The target was molybdopterin oxidoreductase from Bacillota, possibly a single domain of it.

Target sequence: MKELVCIICPRGCHLKISDNMNVSGNFCPRGAKYAIQELTDPKRTLTSTVKIDSKILRVCPVKSLYPIPKNKILEAMKFVNEIHLKAPIKIGEIVLKDLAGTGVPLVTTREIKE

Starting antibody Fv, numbered sequentially along each chain: VH: EVQLVQSGAEVKKPGASVKVSCKASGYTLTEFIFYWVRQAPGQGLEWIGEILLAIDKINFNEKFKSRATLTVDTSTSTAYLELSSLRSEDTAVYYCARPGLAGYWGQGTLVTVSS VL: DIQMTQSPSSLSASVGDRVTITCKASQNIRFALAWFQQKPGKAPKGLIYSASLKASGVPSRFSGSGSGTDFTLTISSLQPEDFATYYCQQYSSTPDTFGQGTKVEIK

Predicted complex (target, then binder):
Amino acid sequence: MKELVCIICPRGCHLKISDNMNVSGNFCPRGAKYAIQELTDPKRTLTSTVKIDSKILRVCPVKSLYPIPKNKILEAMKFVNEIHLKAPIKIGEIVLKDLAGTGVPLVTTREIKE
Amino acid sequence: EVQLVQSGAEVKKPGASVKVSCKASGYTLTEFIFYWVRQAPGQGLEWIGEILLAIDKINFNEKFKSRATLTVDTSTSTAYLELSSLRSEDTAVYYCARPGLAGYWGQGTLVTVSS
Amino acid sequence: DIQMTQSPSSLSASVGDRVTITCKASQNIRFALAWFQQKPGKAPKGLIYSASLKASGVPSRFSGSGSGTDFTLTISSLQPEDFATYYCQQYSSTPDTFGQGTKVEIK
């Protein structure tokens, strides 16, 4: 038995998913679809560092703004490894608008002023 | 299945405003960028602006910044483009779109500005 | 703003031909480039993202390459349904910009 909170609407239904992928606790069919998708299409936040020209650091930490499909992580890292930033940068600055075709931005997690 | 369904064609006079809607139907993640593009008859594509829901940020092409407004109603999964002070050169098909592999374009909304 | 220049503006080709369309950015956009296909009266359809990643359902005859400032869309064996206008788009920096388009016509 696995449990999720549905995020499709403001109701916030508490979903229960059996080992047979049967979903309960959803108010509407979209909640059941959401639950199945979360369990069969796993997503992970990409976290990494990228090169930066600055006075104080040689790398800048970055993350995907939202989790991306797990099977896209290795492909995404190929593009992330090509990034080279220059200070100054702000925290939360968008480095890439569309990480490996996922539609998810890559953002900085630290300010680097110089 | 995710679809972007836009509002119907509009005919406007110069100086008026238009508000084009773009509804995501079915299962929709609100974590992605929505952007708007237009295409004048017989012309190429022109990027108008985008809204990044996750960080509440809106970016515009400077050409439209003073006349355009982008909003999203998350309760109805509907994005809106409002363009004011219309001119004849604003006659175009207006598209909403989502980027990436799950990205889709709306069917387009023809806005005609004539006197 | 980053200018995107496509070459050629139009071309005529026969079914089975290899077609190459180029897109040049006025400054380094790394790999933040997409290619779109548009048929008359239809919305654009995404083909390539991140310079080389094919969108789902895009036939294997389509491929994208390049990085930095010079990018190429290749159709290895043109099919009747490929006669359309093709656009590149950079999304590296705001505002996003499109190339002027390349119309691929029947010879």

All structures and outcomes described here were computed, and none was tested experimentally.

## Heavy-chain L52D and A54V, light-chain S50T

In CDR-H2, heavy-chain L52 lay against target I94 and A54 against target L65 and Y66, while light-chain S50 in CDR-L2 met target F79. The predicted verdict on substituting all three was an impaired binder, so the starting design remained the current lead. The variant could not be placed reliably on the target. An aspartate beside hydrophobic I94 may have been costly, but its effect was not isolated.

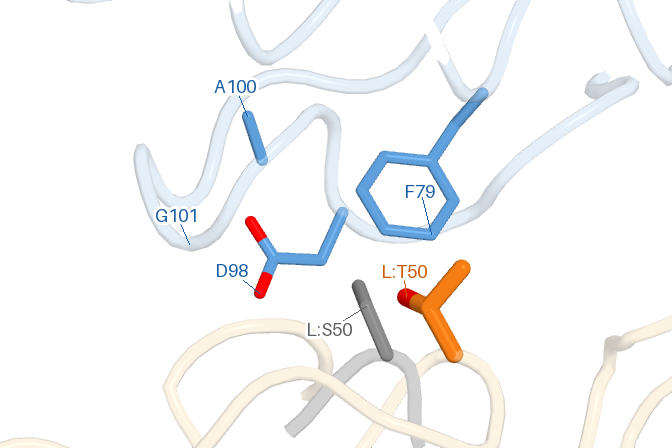
Light-chain S50T near target F79, D98, A100 and G101, with the old side chain gray, the new one orange and the target's residues blue. Dashes in these pictures mark polar contacts in a single prediction; some don't hold up in repeat predictions, and the text doesn't count them.

## Heavy-chain I33F

Heavy-chain I33 in CDR-H1 touched target K97 and P105. Against the current lead, I33F was predicted to give a better binder, and it was carried forward. Phenylalanine kept both neighbours and reached target I94. The broader ring probably covered this surface well enough to offset contacts lost by heavy-chain L52 and A54 and light-chain Y91.

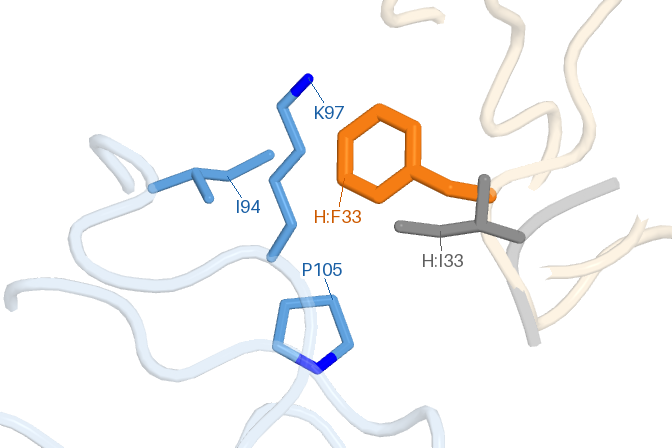
Heavy-chain I33F beside target I94, K97 and P105.

## Heavy-chain F32S, light-chain A32Q

Heavy-chain F32 in CDR-H1 rested on target G103, whereas light-chain A32 in CDR-L1 made no lasting contact. Predicted binding improved after the two substitutions, and both were retained. Serine still met G103, and glutamine extended to target L96. That added contact may have helped, although either substitution could have produced the gain.

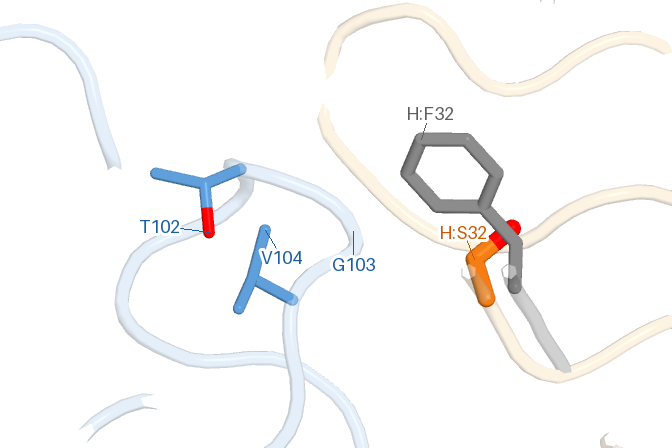
Heavy-chain F32S beside target T102, G103 and V104.

## Light-chain Q32W

The new glutamine against target L96 was next exchanged for tryptophan. The computed verdict was a severely impaired binder, and glutamine stayed. Tryptophan also touched L96, so the contacts did not explain the loss; the rigid ring may simply have been too bulky for the site.

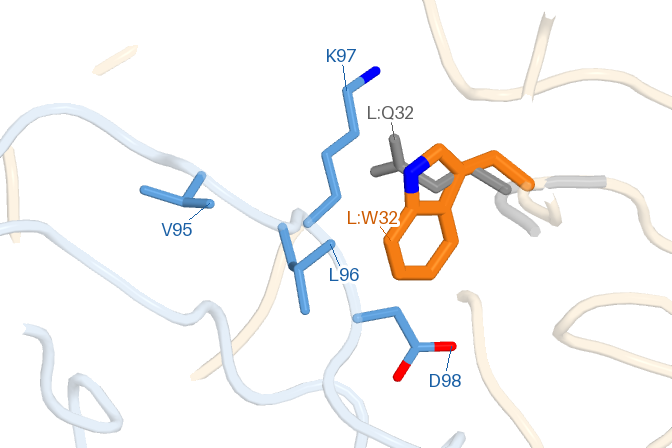
Light-chain Q32W near target V95, L96, K97 and D98.

## Heavy-chain L101S

Heavy-chain L101 in CDR-H3 lay against target G101, and their backbones shared a hydrogen bond. L101S was predicted to leave the binder essentially unchanged and was not adopted. Serine preserved the bond, although packing was lost here and between heavy-chain E50 and target K97. The leucine side chain therefore seemed to contribute little.

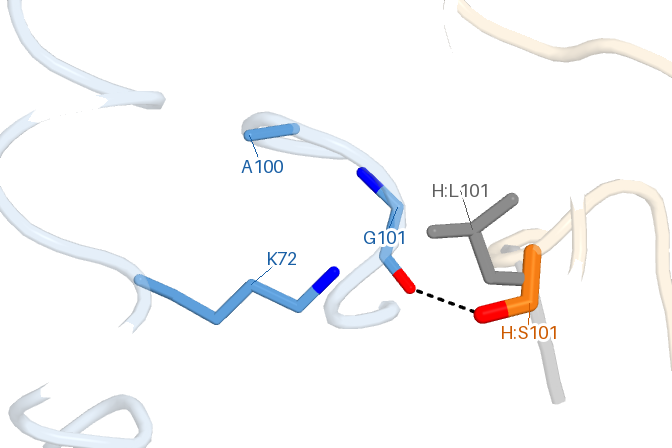
Heavy-chain L101S near target K72, A100 and G101.

## Heavy-chain I55W, light-chain Y91F

Heavy-chain I55 in CDR-H2 contacted target L65 and I94, while light-chain Y91 in CDR-L3 only grazed target K97 and D98. Modelled binding deteriorated after these substitutions, and neither was kept. Tryptophan retained both neighbours, reached target G92 and V107, and hydrogen-bonded to the G92 backbone; phenylalanine merely brushed K97. The wider contact did not account for the decline, which could have reflected the tryptophan's bulk or the missing tyrosine hydroxyl.

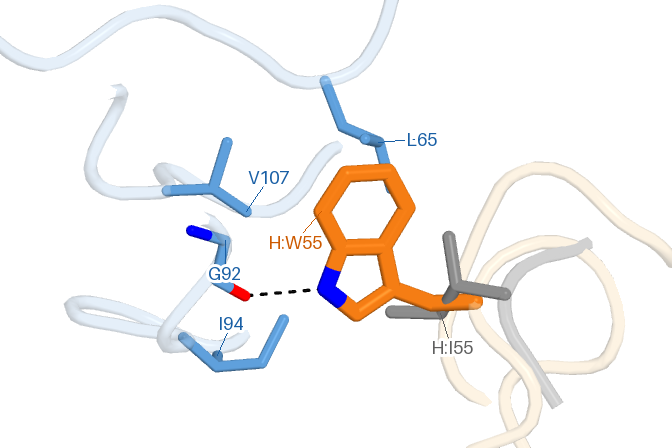
Heavy-chain I55W among target L65, G92, I94 and V107.

## Heavy-chain S32R, light-chain Q32N

Heavy-chain S32 adjoined target G103, and light-chain Q32 adjoined target L96. The predicted verdict on this variant was an equivalent binder, so the current lead stood. Arginine hydrogen-bonded to the backbone of target T102 and lay along G103 and V104. The shorter asparagine scarcely reached L96, and light-chain F31 lost contact with target E82. Gains and losses may have cancelled, or both may have been small.

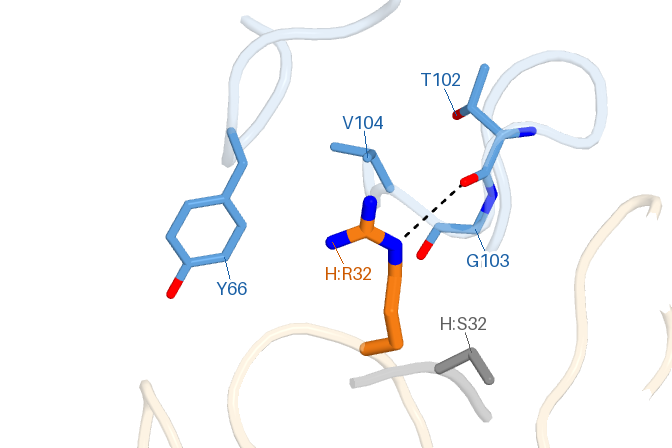
Heavy-chain S32R near target Y66, T102, G103 and V104.

## Heavy-chain G100R

The backbone of heavy-chain G100 in CDR-H3 formed a hydrogen bond to target D98. Relative to the current lead, G100R was predicted to give a poorer binder and was dropped. Arginine formed a salt bridge with D98 and touched target G101, but the backbone bond disappeared. The charge pair apparently did not repay the cost of fitting a long side chain there.

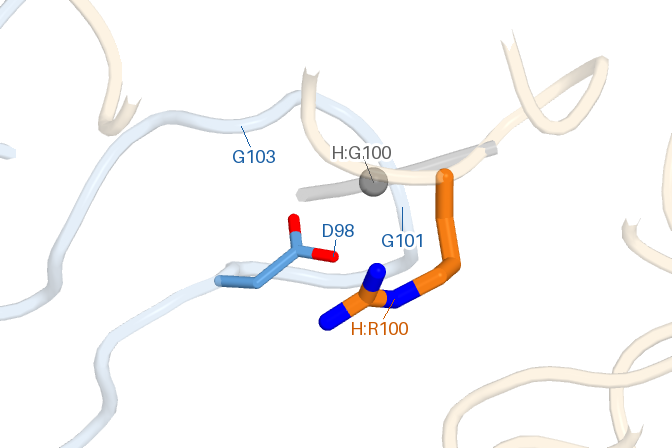
Heavy-chain G100R near target D98, G101 and G103.

## Heavy-chain G100L, light-chain Y49S

The same glycine, bonded to target D98, was replaced alongside light-chain Y49, a framework residue in marginal contact with D98. Predicted binding remained comparable, and neither substitution was adopted. Leucine leaned on D98 without the hydrogen bond, serine skimmed target D98 and G101, and heavy-chain L101 lost its backbone bond to G101. Glycine thus appeared replaceable, at least in company with Y49S, although the contacts did not show what offset the lost bonds.

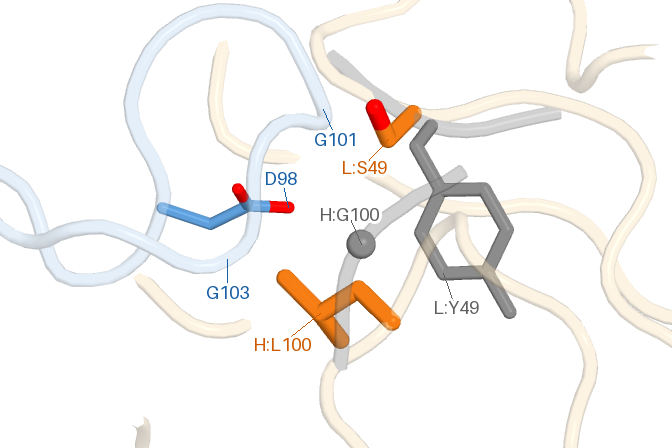
Heavy-chain G100L and light-chain Y49S near target D98, G101 and G103.

## Heavy-chain S32P

Proline replaced the heavy-chain serine next to target G103. The computed verdict was an impaired binder, and serine was retained. Proline left G103 and only grazed target Y66, while heavy-chain F33 lost target I94. Since arginine had been accommodated here, the likely problem was proline's constrained backbone shifting CDR-H1.

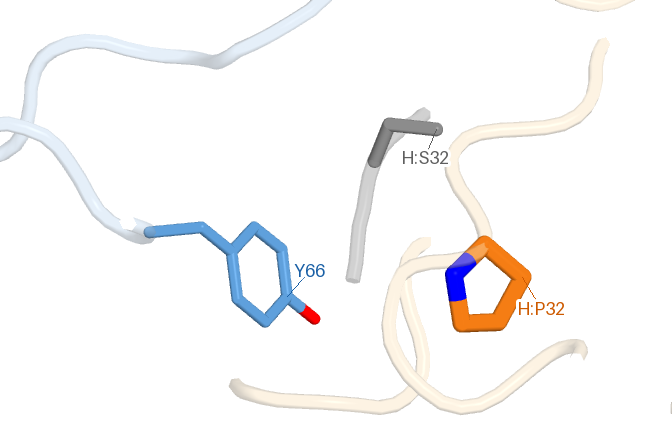
Heavy-chain S32P near target Y66, with the old binder laid onto the new pose.

## Light-chain F31S

Light-chain F31 in CDR-L1 lay across target F79, E82 and L96. Against the current lead, F31S was predicted to give a far better binder, and it was carried forward. Serine kept the F79 contact and hydrogen-bonded to E82 through both its backbone and its side chain, while light-chain R30 gained contact with target E82 and I83. A small polar residue probably suited the glutamate better and let the loop settle closer to the target helix.

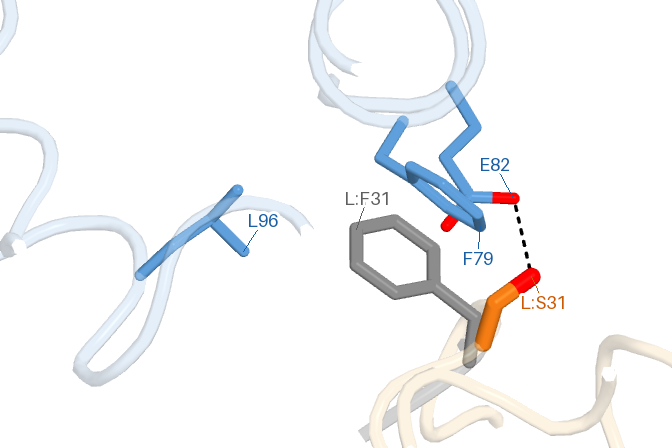
Light-chain F31S beside target F79, E82 and L96.

## Heavy-chain E50R

Heavy-chain E50 in CDR-H2 lay against target K97 and formed a salt bridge with it. Modelled binding deteriorated sharply after E50R, and glutamate stayed. No dependable arrangement of the complex emerged. The charge reversal most likely turned an attraction to the lysine into repulsion.

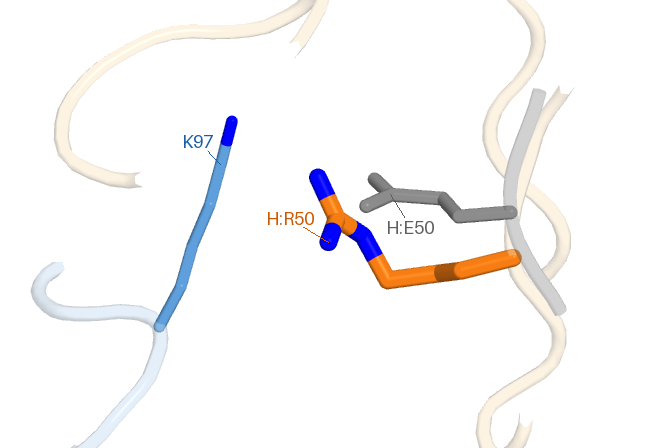
Heavy-chain E50R with target K97.

## Heavy-chain P99R, light-chain R30Y and S92Y

Heavy-chain P99 in CDR-H3 brushed target D98. Light-chain R30 in CDR-L1 contacted target E82 and I83 and hydrogen-bonded to the V95 backbone, while light-chain S92 in CDR-L3 had no stable partner. The predicted verdict was an improved binder, which became the current lead.

Heavy-chain R99 rested against D98, and heavy-chain S32 gained a hydrogen bond to the target G103 backbone. Light-chain Y30 still met E82 and I83 but bonded instead to the target H84 backbone, and light-chain Y92 reached target L96. Fuller coverage plausibly helped, but no single substitution could be credited.

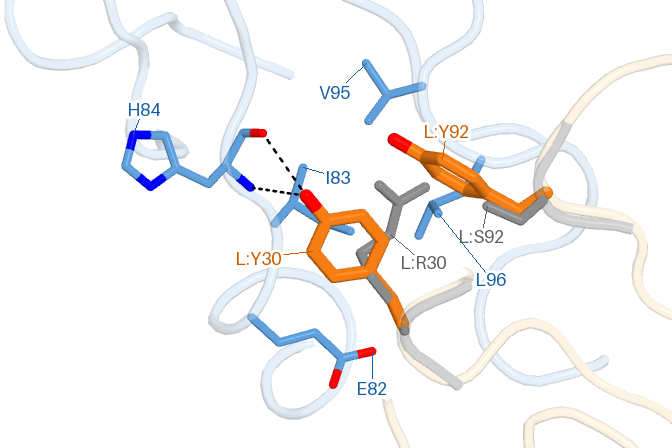
Light-chain R30Y and S92Y near target E82, I83, H84, V95 and L96.

## Heavy-chain S32R

Heavy-chain S32, now both touching target G103 and bonded to its backbone, was changed to arginine on its own. The substitution was predicted to leave binding about level with the current lead and was not kept. Arginine again bonded to the target T102 backbone and contacted G103 and V104, while heavy-chain R99 came near the similarly charged target K97. Exchanging one backbone partner for another seemingly offered little.

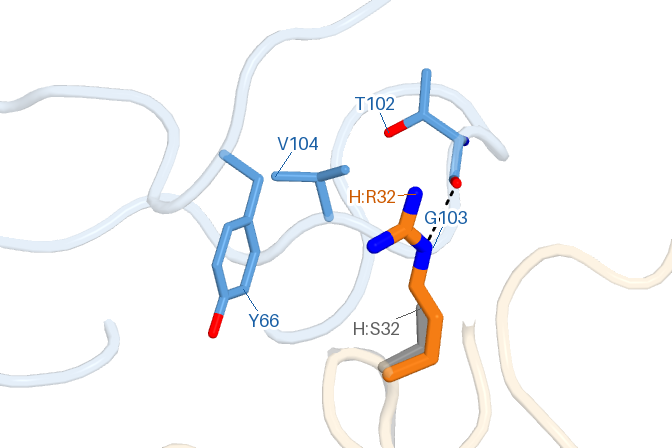
Heavy-chain S32R beside target Y66, T102, G103 and V104.

## Light-chain Y91W

Light-chain Y91 made only glancing contact with target K97 and D98. Predicted binding deteriorated after Y91W, so tyrosine remained. Tryptophan pressed against K97, but so did the positively charged heavy-chain R99. Crowding or repulsion around the lysine may have outweighed the added contact.

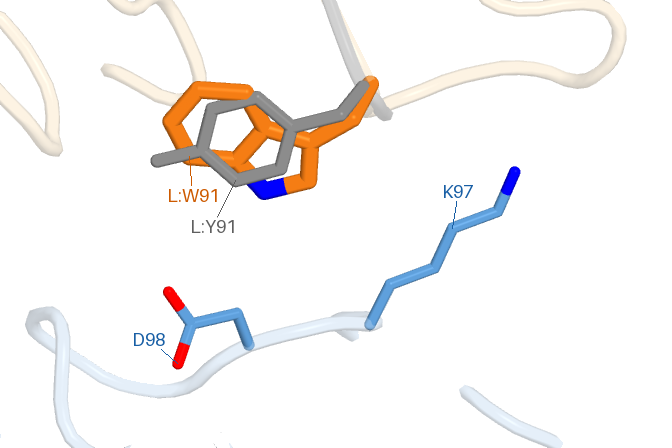
Light-chain Y91W beside target K97 and D98.

## What the predictions favored

The best design combined heavy-chain F32S, I33F and P99R with light-chain R30Y, F31S, A32Q and S92Y. It was predicted to be a far better binder than the starting antibody, and its interface was modelled with confidence.

Final sequence: VH: EVQLVQSGAEVKKPGASVKVSCKASGYTLTESFFYWVRQAPGQGLEWIGEILLAIDKINFNEKFKSRATLTVDTSTSTAYLELSSLRSEDTAVYYCARRGLAGYWGQGTLVTVSS VL: DIQMTQSPSSLSASVGDRVTITCKASQNIYSQLAWFQQKPGKAPKGLIYSASLKASGVPSRFSGSGSGTDFTLTISSLQPEDFATYYCQQYYSTPDTFGQGTKVEIK

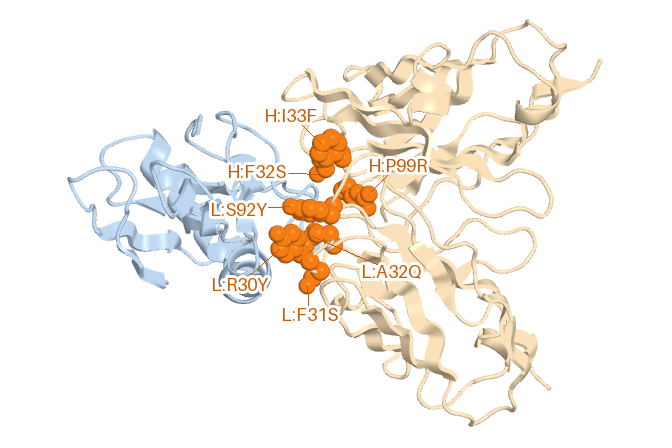
The whole final complex, with the target pale blue, the binder pale orange and side chains that differ from the start as orange spheres.

The predictions favored acidic partners for target K97, supplied by heavy-chain E50 and light-chain D96, and a small hydrogen-bonding residue at light-chain 31 facing target E82. Around these polar anchors, they favored an aromatic ring at heavy-chain 33 over target I94 and P105, and a medium-sized side chain at light-chain 32 beside target L96. Tyrosines at light-chain 30 and 92 and arginine at heavy-chain 99 were supported only as a group. Heavy-chain 32 accepted serine or arginine, each bonding to the target backbone.

The choices to avoid were above all arginine at heavy-chain 50 and tryptophan at light-chain 32, followed by proline at heavy-chain 32, arginine at heavy-chain 100 and tryptophan at light-chain 91. Added contact alone did not ensure better predicted binding; the size and charge of each side chain also had to suit its site.